# A helical minibinder against VacJ

The target is VacJ from a Phycisphaerae bacterium, possibly a single domain of the protein: MQSINRTGVIVRPKQLFVDWLNSLPDDDTNYTLERISTDNLTFLIPEYVSPDGAVDYIRKKHSLIFEWVLWGWITAEEYWPKKRNWKMFNDWFDLEVNSEVFDLVDGDIEKEDL

The starting binder has 70 residues: SELTPEERDALMKELKELRKEAIEFDKFSKELLEKIKGSGIAEKVAKVLEEKRDEYQKEMSKIKKLLFAN

Structure prediction before any mutation:
Amino acid sequence: MQSINRTGVIVRPKQLFVDWLNSLPDDDTNYTLERISTDNLTFLIPEYVSPDGAVDYIRKKHSLIFEWVLWGWITAEEYWPKKRNWKMFNDWFDLEVNSEVFDLVDGDIEKEDL
Amino acid sequence: SELTPEERDALMKELKELRKEAIEFDKFSKELLEKIKGSGIAEKVAKVLEEKRDEYQKEMSKIKKLLFAN
Repeated sequence: MQSINRTGVIVRPKQLFVDWLNSLPDDDTNYTLERISTDNLTFLIPEYVSPDGAVDYIRKKHSLIFEWVLWGWITAEEYWPKKRNWKMFNDWFDLEVNSEVFDLVDGDIEKEDL
Repeated sequence: SELTPEERDALMKELKELRKEAIEFDKFSKELLEKIKGSGIAEKVAKVLEEKRDEYQKEMSKIKKLLFAN
């Protein structure tokens, strides 16, 4: 069993994010919180002992995270909310912090630039 | 009706592949537009690149509706 020197953070959508998705100009779309929450984005951050430390790291990165979530749903940036501040981030998303991450796969983790 | 596990797995794989292609295309588009900035063709090229971006959006949206919408 191998661990990695990272904390895992899952970004979970909240109803306000779903409401925004359903407000986009595709009139026949009806996303639900239950269905869009089945495969959430997971981020690796520096290893932290406490959830407060992890949340502070995410706060410093929240603009980037917000953009990645939005881009996964709509690439046309003209439809994105203009102010993607920390208050809106917390209104639209919940964070699940998982302090221990284990790697069950032999070999090195590969990273690819996007 | 409901997706089988096999159908869901296939759609998820397709979505991930399209996302990767769209990200690579976005990177290419930004690099190209910077190289031709101020040229006489820059605006026309930007419009063509925007159309391709919109094609990726449409294809990904079809899959997301099957996976995540009622």

The site on VacJ centres on a helical stretch bearing Trp68, Trp71, Gly72 and Trp73, followed by a loop from Ile74 to Ala76. Tyr31, Arg35 and Ile36 lie to one side, and acidic residues border the site, including Asp26, Asp27, Asp39, Glu77, Glu78 and Glu112. The binder's first helix covers target Trp68 and Trp71, while its second runs past Trp73 toward Tyr31.

All structures and outcomes here come from comparing computed models, and none is measured. Each round mutates the template, meaning the best design so far, and is judged against it. Mutations always refer to the binder.

## The Tyr31 patch and the Trp71 face

Round 1. Under F68H, the interface is predicted to become weaker. Binder Phe68, near the end of helix 2, packs against target Tyr31, Ile36 and Trp73. Histidine keeps a ring but is smaller and more polar, which probably suits these hydrophobic neighbours less well. The variant has no reliable placement on the target.

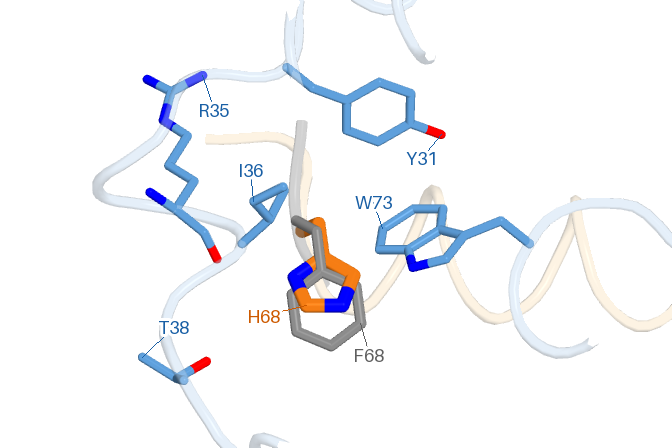
F68H beside target Tyr31, Ile36 and Trp73, with the old side chain gray, the new one orange and target residues blue. Dashes in these pictures mark polar contacts in a single prediction; only those that persist from model to model count as bonds in the text.

Round 2. A22P is predicted to roughly match the template. Proline rests against target Trp71 in helix 1, as alanine does. Binder Lys27 and Arg53 gain hydrogen bonds to target Leu114 and Thr75, while binder Arg19 loses its bond to the backbone of target Trp68. These shifts may cancel, though proline ordinarily strains a helix. The template stays.

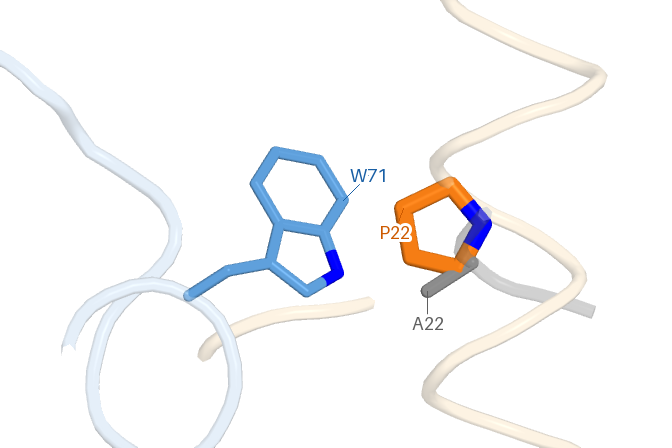
A22P next to target Trp71.

Round 3. With F68D, predicted affinity worsens, and the model cannot settle on a bound arrangement. Aspartate removes the ring and brings a charge to target Tyr31, Ile36 and Trp73. Together with histidine, it suggests that this patch needs a nonpolar partner.

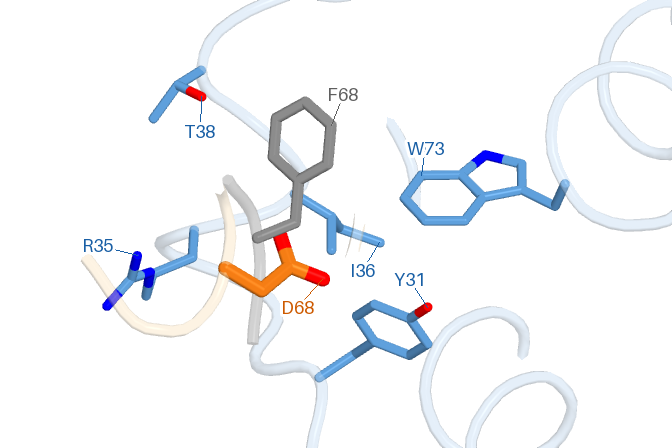
F68D laid onto the template's pose, with target Tyr31, Arg35, Ile36 and Trp73.

## The binder's tail and the acidic border

Round 4. What M12D, L67E and N70S do to predicted binding is weaken it, leaving the docking uncertain. Binder Met12 in helix 1 lies against target Asp39, so an aspartate there could be repelled. Near the C terminus, binder Leu67 bonds to target Arg35 through its backbone, and binder Asn70 only grazes target Asn30, Thr32 and Arg35. The three effects cannot be separated.

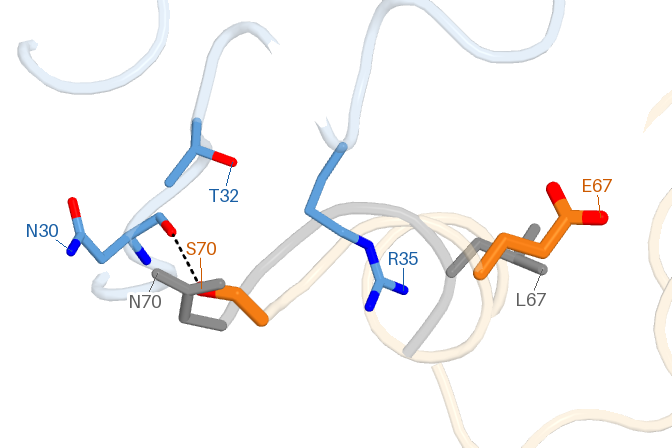
N70S and L67E near target Asn30, Thr32 and Arg35.

Round 5. The predicted effect of R53Q, L67E and N70T is detrimental, again without a dependable bound structure. Binder Arg53 in helix 2 lies across target Thr75 and Ala76 and forms a salt bridge with Glu78. Neutral glutamine cannot keep that charge pairing, although the two tail mutations may also contribute.

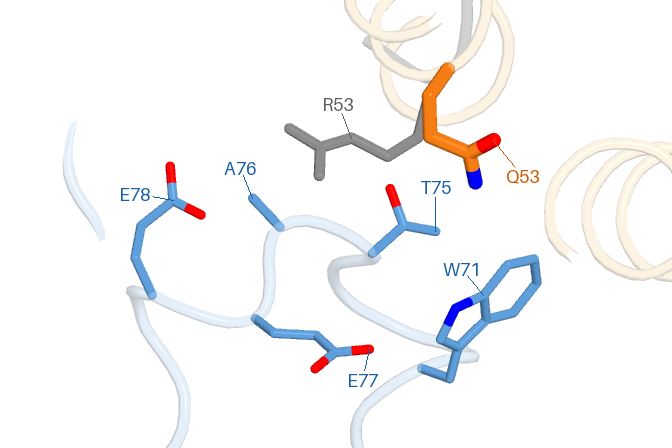
R53Q near target Thr75, Ala76, Glu77 and Glu78.

Round 6. Under R19F, R53K and L67E, the modelled interface weakens and its geometry becomes uncertain. Binder Arg19 packs on target Trp68 and donates a hydrogen bond to its backbone, which a phenylalanine side chain cannot do. Lysine at 53 keeps the charge with less reach. L67E recurs in rounds 4 to 6, making it a suspect, but it never appears alone.

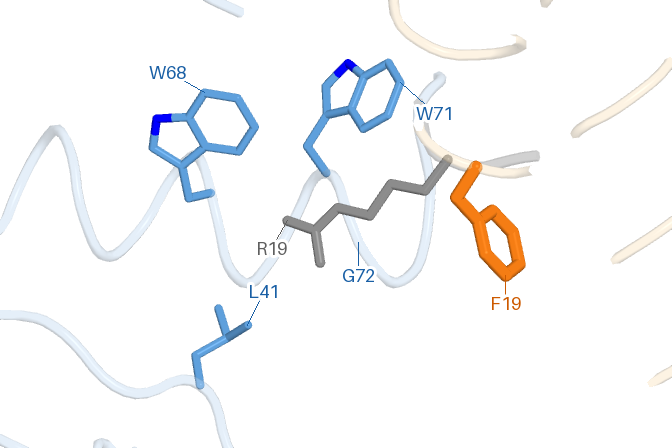
R19F superimposed on the template's pose, near target Trp68, Trp71 and Gly72.

Round 7. Set against the template, L66R is predicted to do about as well, and it is not adopted. Both leucine and arginine at this helix 2 position only brush target Arg35, probably too lightly for the added charge to matter.

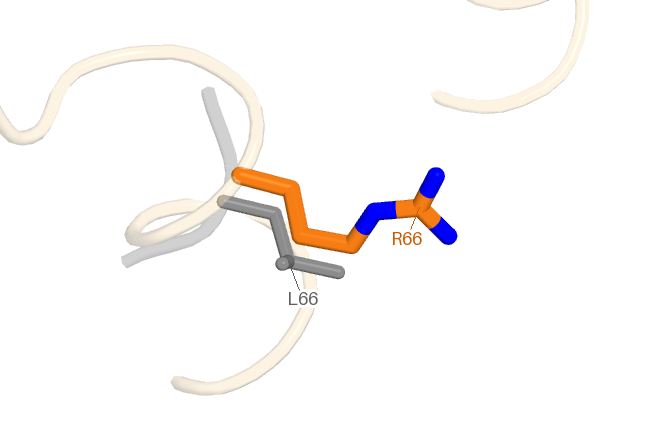
L66R, with no target residue close enough to draw.

Round 8. With E24D, L67N and A69F, expected affinity falls and no convincing complex emerges. Aspartate at 24 retains a negative charge near target Glu112, and asparagine at 67 is a poorer helix former than leucine. Binder Ala69, in the terminal loop, packs on target Tyr31 and bonds through its backbone to Arg35, so phenylalanine might crowd it. None of these explanations is tested separately.

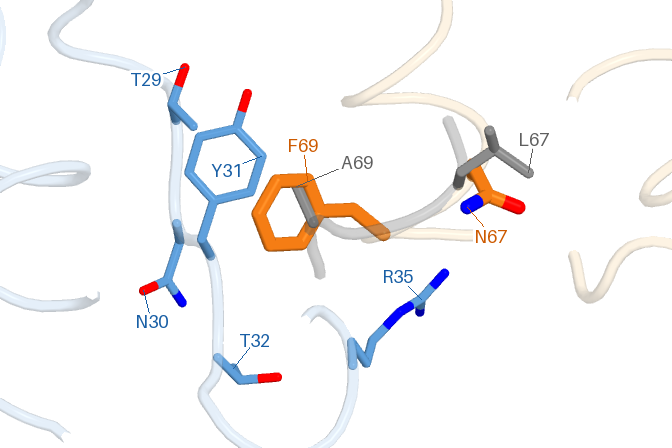
A69F and L67N laid onto the template's pose, near target Tyr31, Thr32 and Arg35.

Round 9. What R19K, R53Q and F68D do in the model is weaken binding, with no secure placement. They alter the binder's contacts with target Trp68, Glu78 and the Tyr31 patch at once. F68D is unfavorable alone, so this says little about the other two.

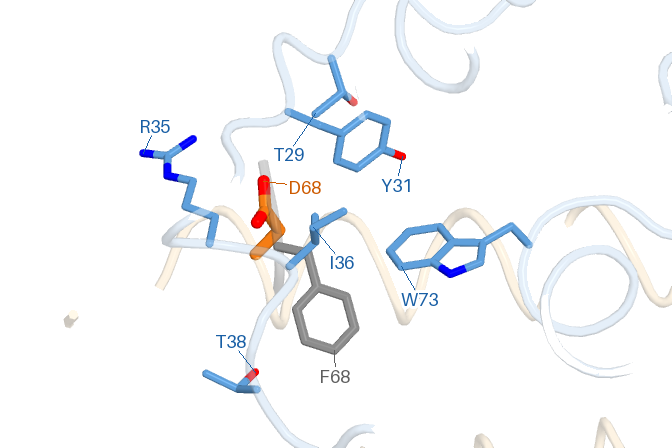
F68D among target Tyr31, Arg35, Ile36 and Trp73.

Round 10. The computed effect of A22Q, L67V and N70F is unfavorable. Glutamine adds polar bulk against target Trp71, valine puts a branched side chain at the end of helix 2, and phenylalanine enlarges a residue that hardly meets the target. With the docking unresolved, contacts cannot identify the cause.

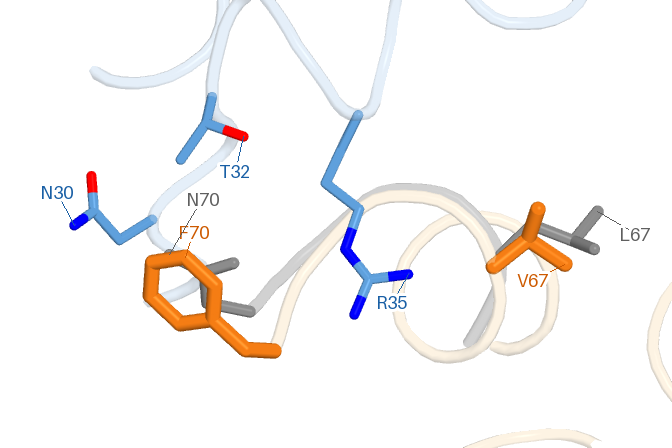
N70F and L67V near target Asn30, Thr32 and Arg35.

## Around the target's tryptophans

Round 11. Under M12L, I23L and R53F, the interface is predicted to be neither stronger nor weaker, a doubtful tie because the variant's placement is unreliable. The leucines preserve hydrophobic character, at 12 beside target Asp39 and at 23 against target Trp68, Trp71 and Leu114. Phenylalanine at 53 cannot pair with target Glu78, which cautions against calling that salt bridge essential. The starting design remains the template.

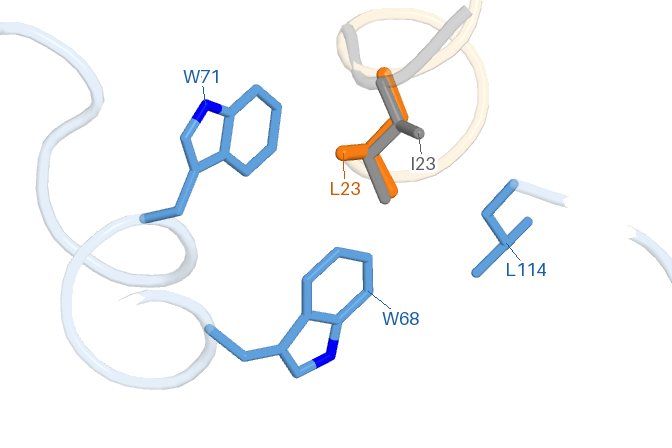
I23L beside target Trp68, Trp71 and Leu114.

Round 12. K64M is predicted to outperform the template by a wide margin. Binder Lys64 in helix 2 packs on target Trp73 and hydrogen bonds to the backbone of Gly72 and Trp73. Methionine gives up those bonds but packs on both Tyr31 and Trp73. A flexible, uncharged chain probably fits between these rings without the cost of stripping water from a lysine.

Elsewhere, binder Arg19 moves its hydrogen bond from the backbone of target Trp68 to that of Gly72, binder Gln57 gains a bond to target Thr75, and binder Leu67 loses its bond to target Arg35. K64M is carried forward.

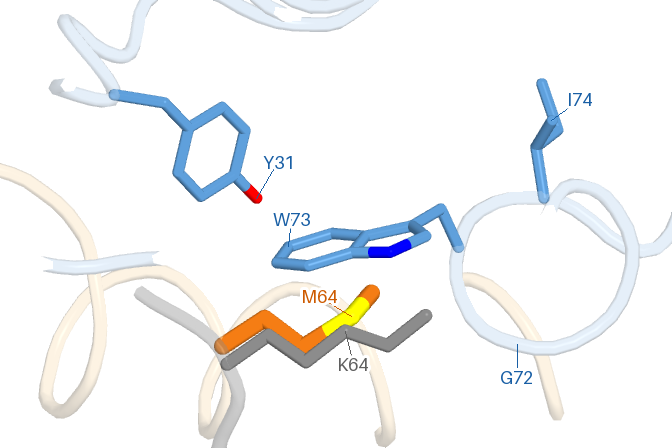
K64M with target Tyr31, Gly72, Trp73 and Ile74.

Round 13. With D26A, S61N and K65R, predicted affinity improves. Binder Asp26 in helix 1 packs on target Trp71 but sits near the like charge of Glu77. Alanine removes that charge and only skims target Thr75. In helix 2, Asn61 comes lightly against target Asp26, Asp27, Tyr31 and Trp73, where serine has no steady contact. Binder Arg65 keeps lysine's packing on target Thr29 and adds a salt bridge to Asp27.

Binder Lys27 also settles on target Trp71 and Leu114, bonding to the latter's backbone, while binder Ala22, Arg53 and Gln57 give up contacts with target Trp71 or Thr75. A better match to the acidic border is a plausible explanation, but the credit is shared. All three mutations enter the template.

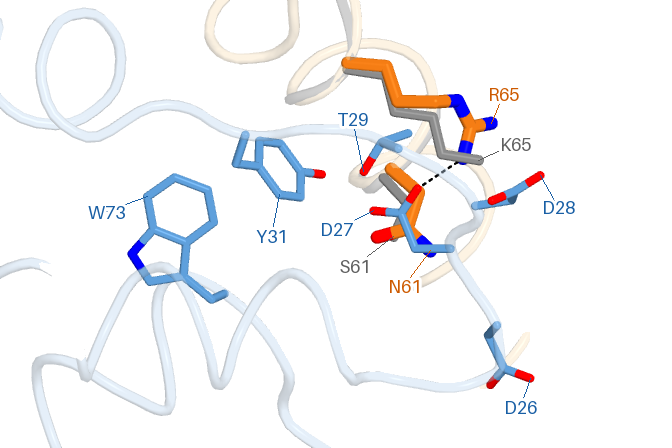
K65R and S61N near target Asp26, Asp27, Thr29, Tyr31 and Trp73.

## The aromatic cluster and its margins

Round 14. What A26S, K27I and F68W do to modelled binding is weaken it. Tryptophan at 68 keeps phenylalanine's packing partners, adds target Arg35, and hydrogen bonds to Thr38 and the Arg35 backbone. Isoleucine at 27, however, loses lysine's hold on target Trp71 and Leu114, and serine at 26 makes only glancing contact. The salt bridge from binder Lys16 to target Asp39 also disappears. The helix 1 losses may outweigh the new contacts, or tryptophan may itself fit poorly.

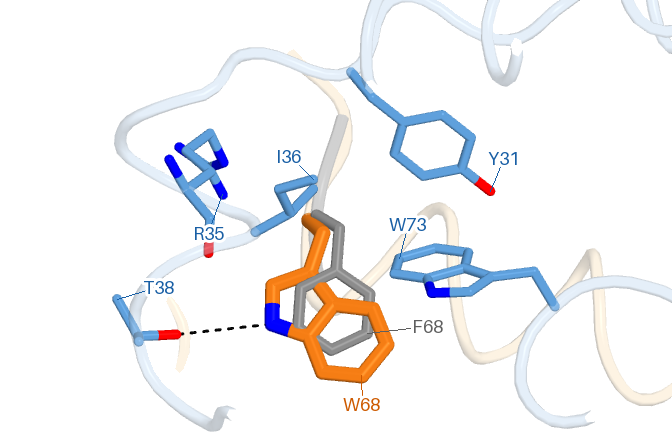
F68W against target Tyr31, Arg35, Ile36, Thr38 and Trp73.

Round 15. The predicted effect of M64F is detrimental. Phenylalanine packs on target Tyr31 and Trp73 just as methionine does, so the contacts do not explain the drop. A rigid ring may adapt less well to the space, suggesting that shape matters here as well as hydrophobicity.

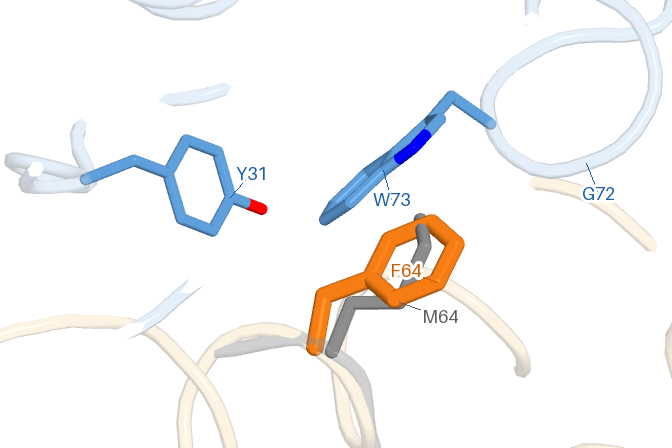
M64F beside target Tyr31, Gly72 and Trp73.

Round 16. Under R19M, K30R and F68L, the interface is predicted to become far weaker, and no trustworthy bound structure remains. Methionine cannot reproduce binder Arg19's hydrogen bond to the target Gly72 backbone, and leucine offers the Tyr31 patch less surface than phenylalanine. Arginine at 30 keeps the charge with which lysine pairs with target Glu77. Disturbing both helices together may explain the size of the loss.

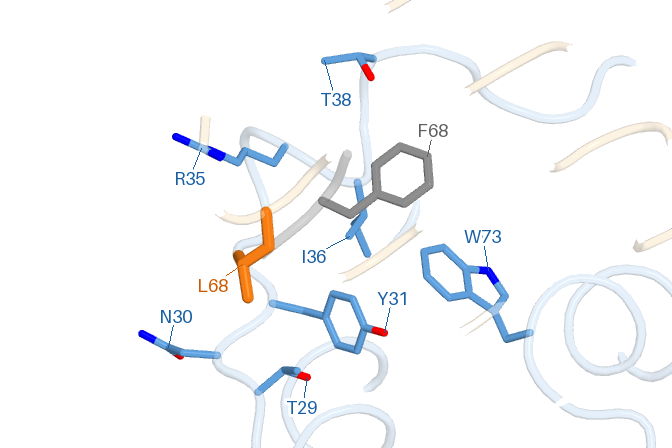
F68L placed on the template's pose, with target Tyr31, Arg35, Ile36 and Trp73.

Round 17. A22I, M60I and A69T are predicted to underperform the template. The isoleucines stay peripheral, 22 near target Trp71 and Thr75, and 60 near target Gly72, Trp73 and Thr75. Threonine at 69 keeps alanine's packing on target Tyr31 but loses the backbone bond to Arg35. Binder Met12 and Lys16 both release target Asp39, despite new packing by binder Arg19, Ile23 and Phe68. The branched side chains may collectively shift the binder's seating.

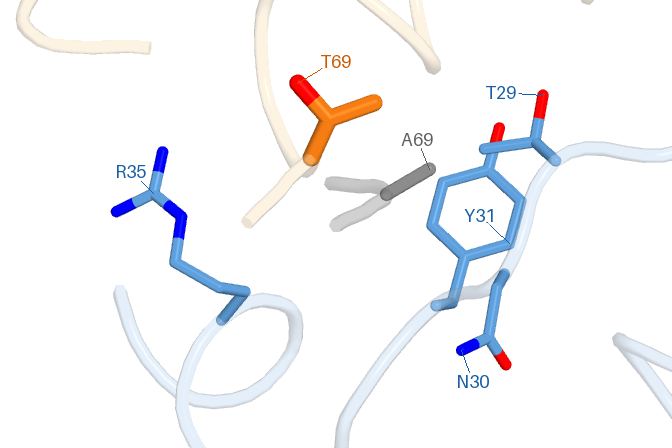
A69T near target Asn30, Tyr31 and Arg35.

Round 18. With E17Q, predicted affinity is essentially maintained. Neither side chain at this helix 1 position makes steady contact with the target, which probably explains the indifference. The template is unchanged.

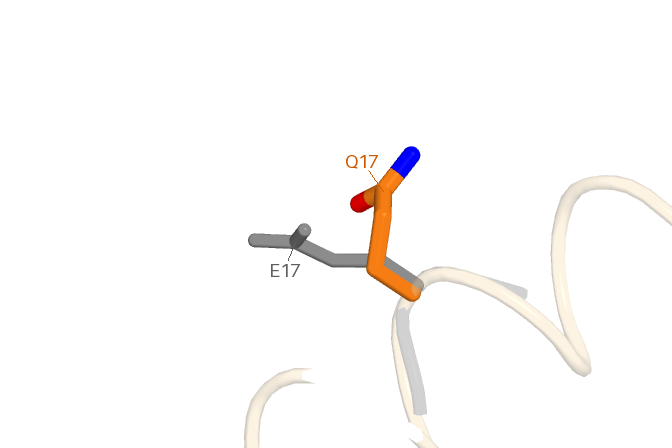
E17Q, with no target residue near enough to show.

## What VacJ wants from a binder

The best design is the one from round 13, carrying D26A, S61N, K64M and K65R. Its interface is modelled with confidence, and it is predicted to bind far better than the start.

Its sequence is: SELTPEERDALMKELKELRKEAIEFAKFSKELLEKIKGSGIAEKVAKVLEEKRDEYQKEMNKIMRLLFAN

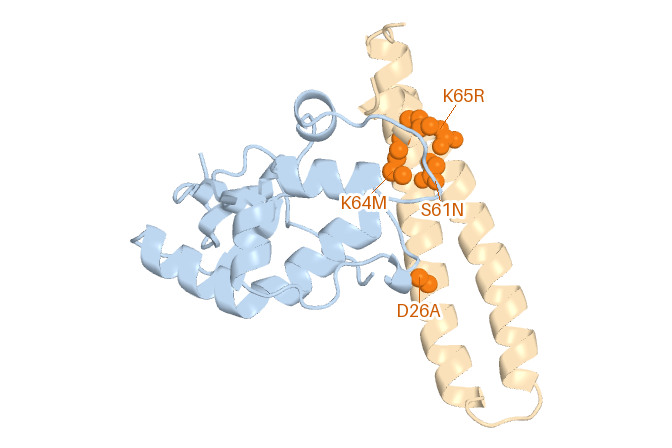
The final complex, with the target pale blue, the binder pale orange and side chains that differ from the start as orange spheres.

The predictions most clearly favor a nonpolar pair against target Tyr31 and Trp73: flexible methionine at binder position 64 and phenylalanine at 68, which also reaches target Ile36. They disfavor lysine or phenylalanine at 64, and histidine or aspartate at 68.

The remaining preferences rest on modelled contacts and combined mutations, so they are less certain. Binder Ile23 and the long chain of Lys27 cover target Trp71, while binder Arg19 and Gln57 donate hydrogen bonds to the target backbone at Gly72, Trp73 and Thr75. Around the edge, the models favor positive side chains, with binder Lys16, Lys20, Lys30, Arg53 and Arg65 meeting target Asp39, Glu112, Glu77, Glu78 and Asp27, respectively. They also lean toward a small, neutral residue at binder position 26 and toward keeping Leu67 and Ala69 in the tail, while positions 17 and 66 tolerate the substitutions tried. Adding negative charge beside the acidic border, or bulk at position 69, finds no support in these predictions.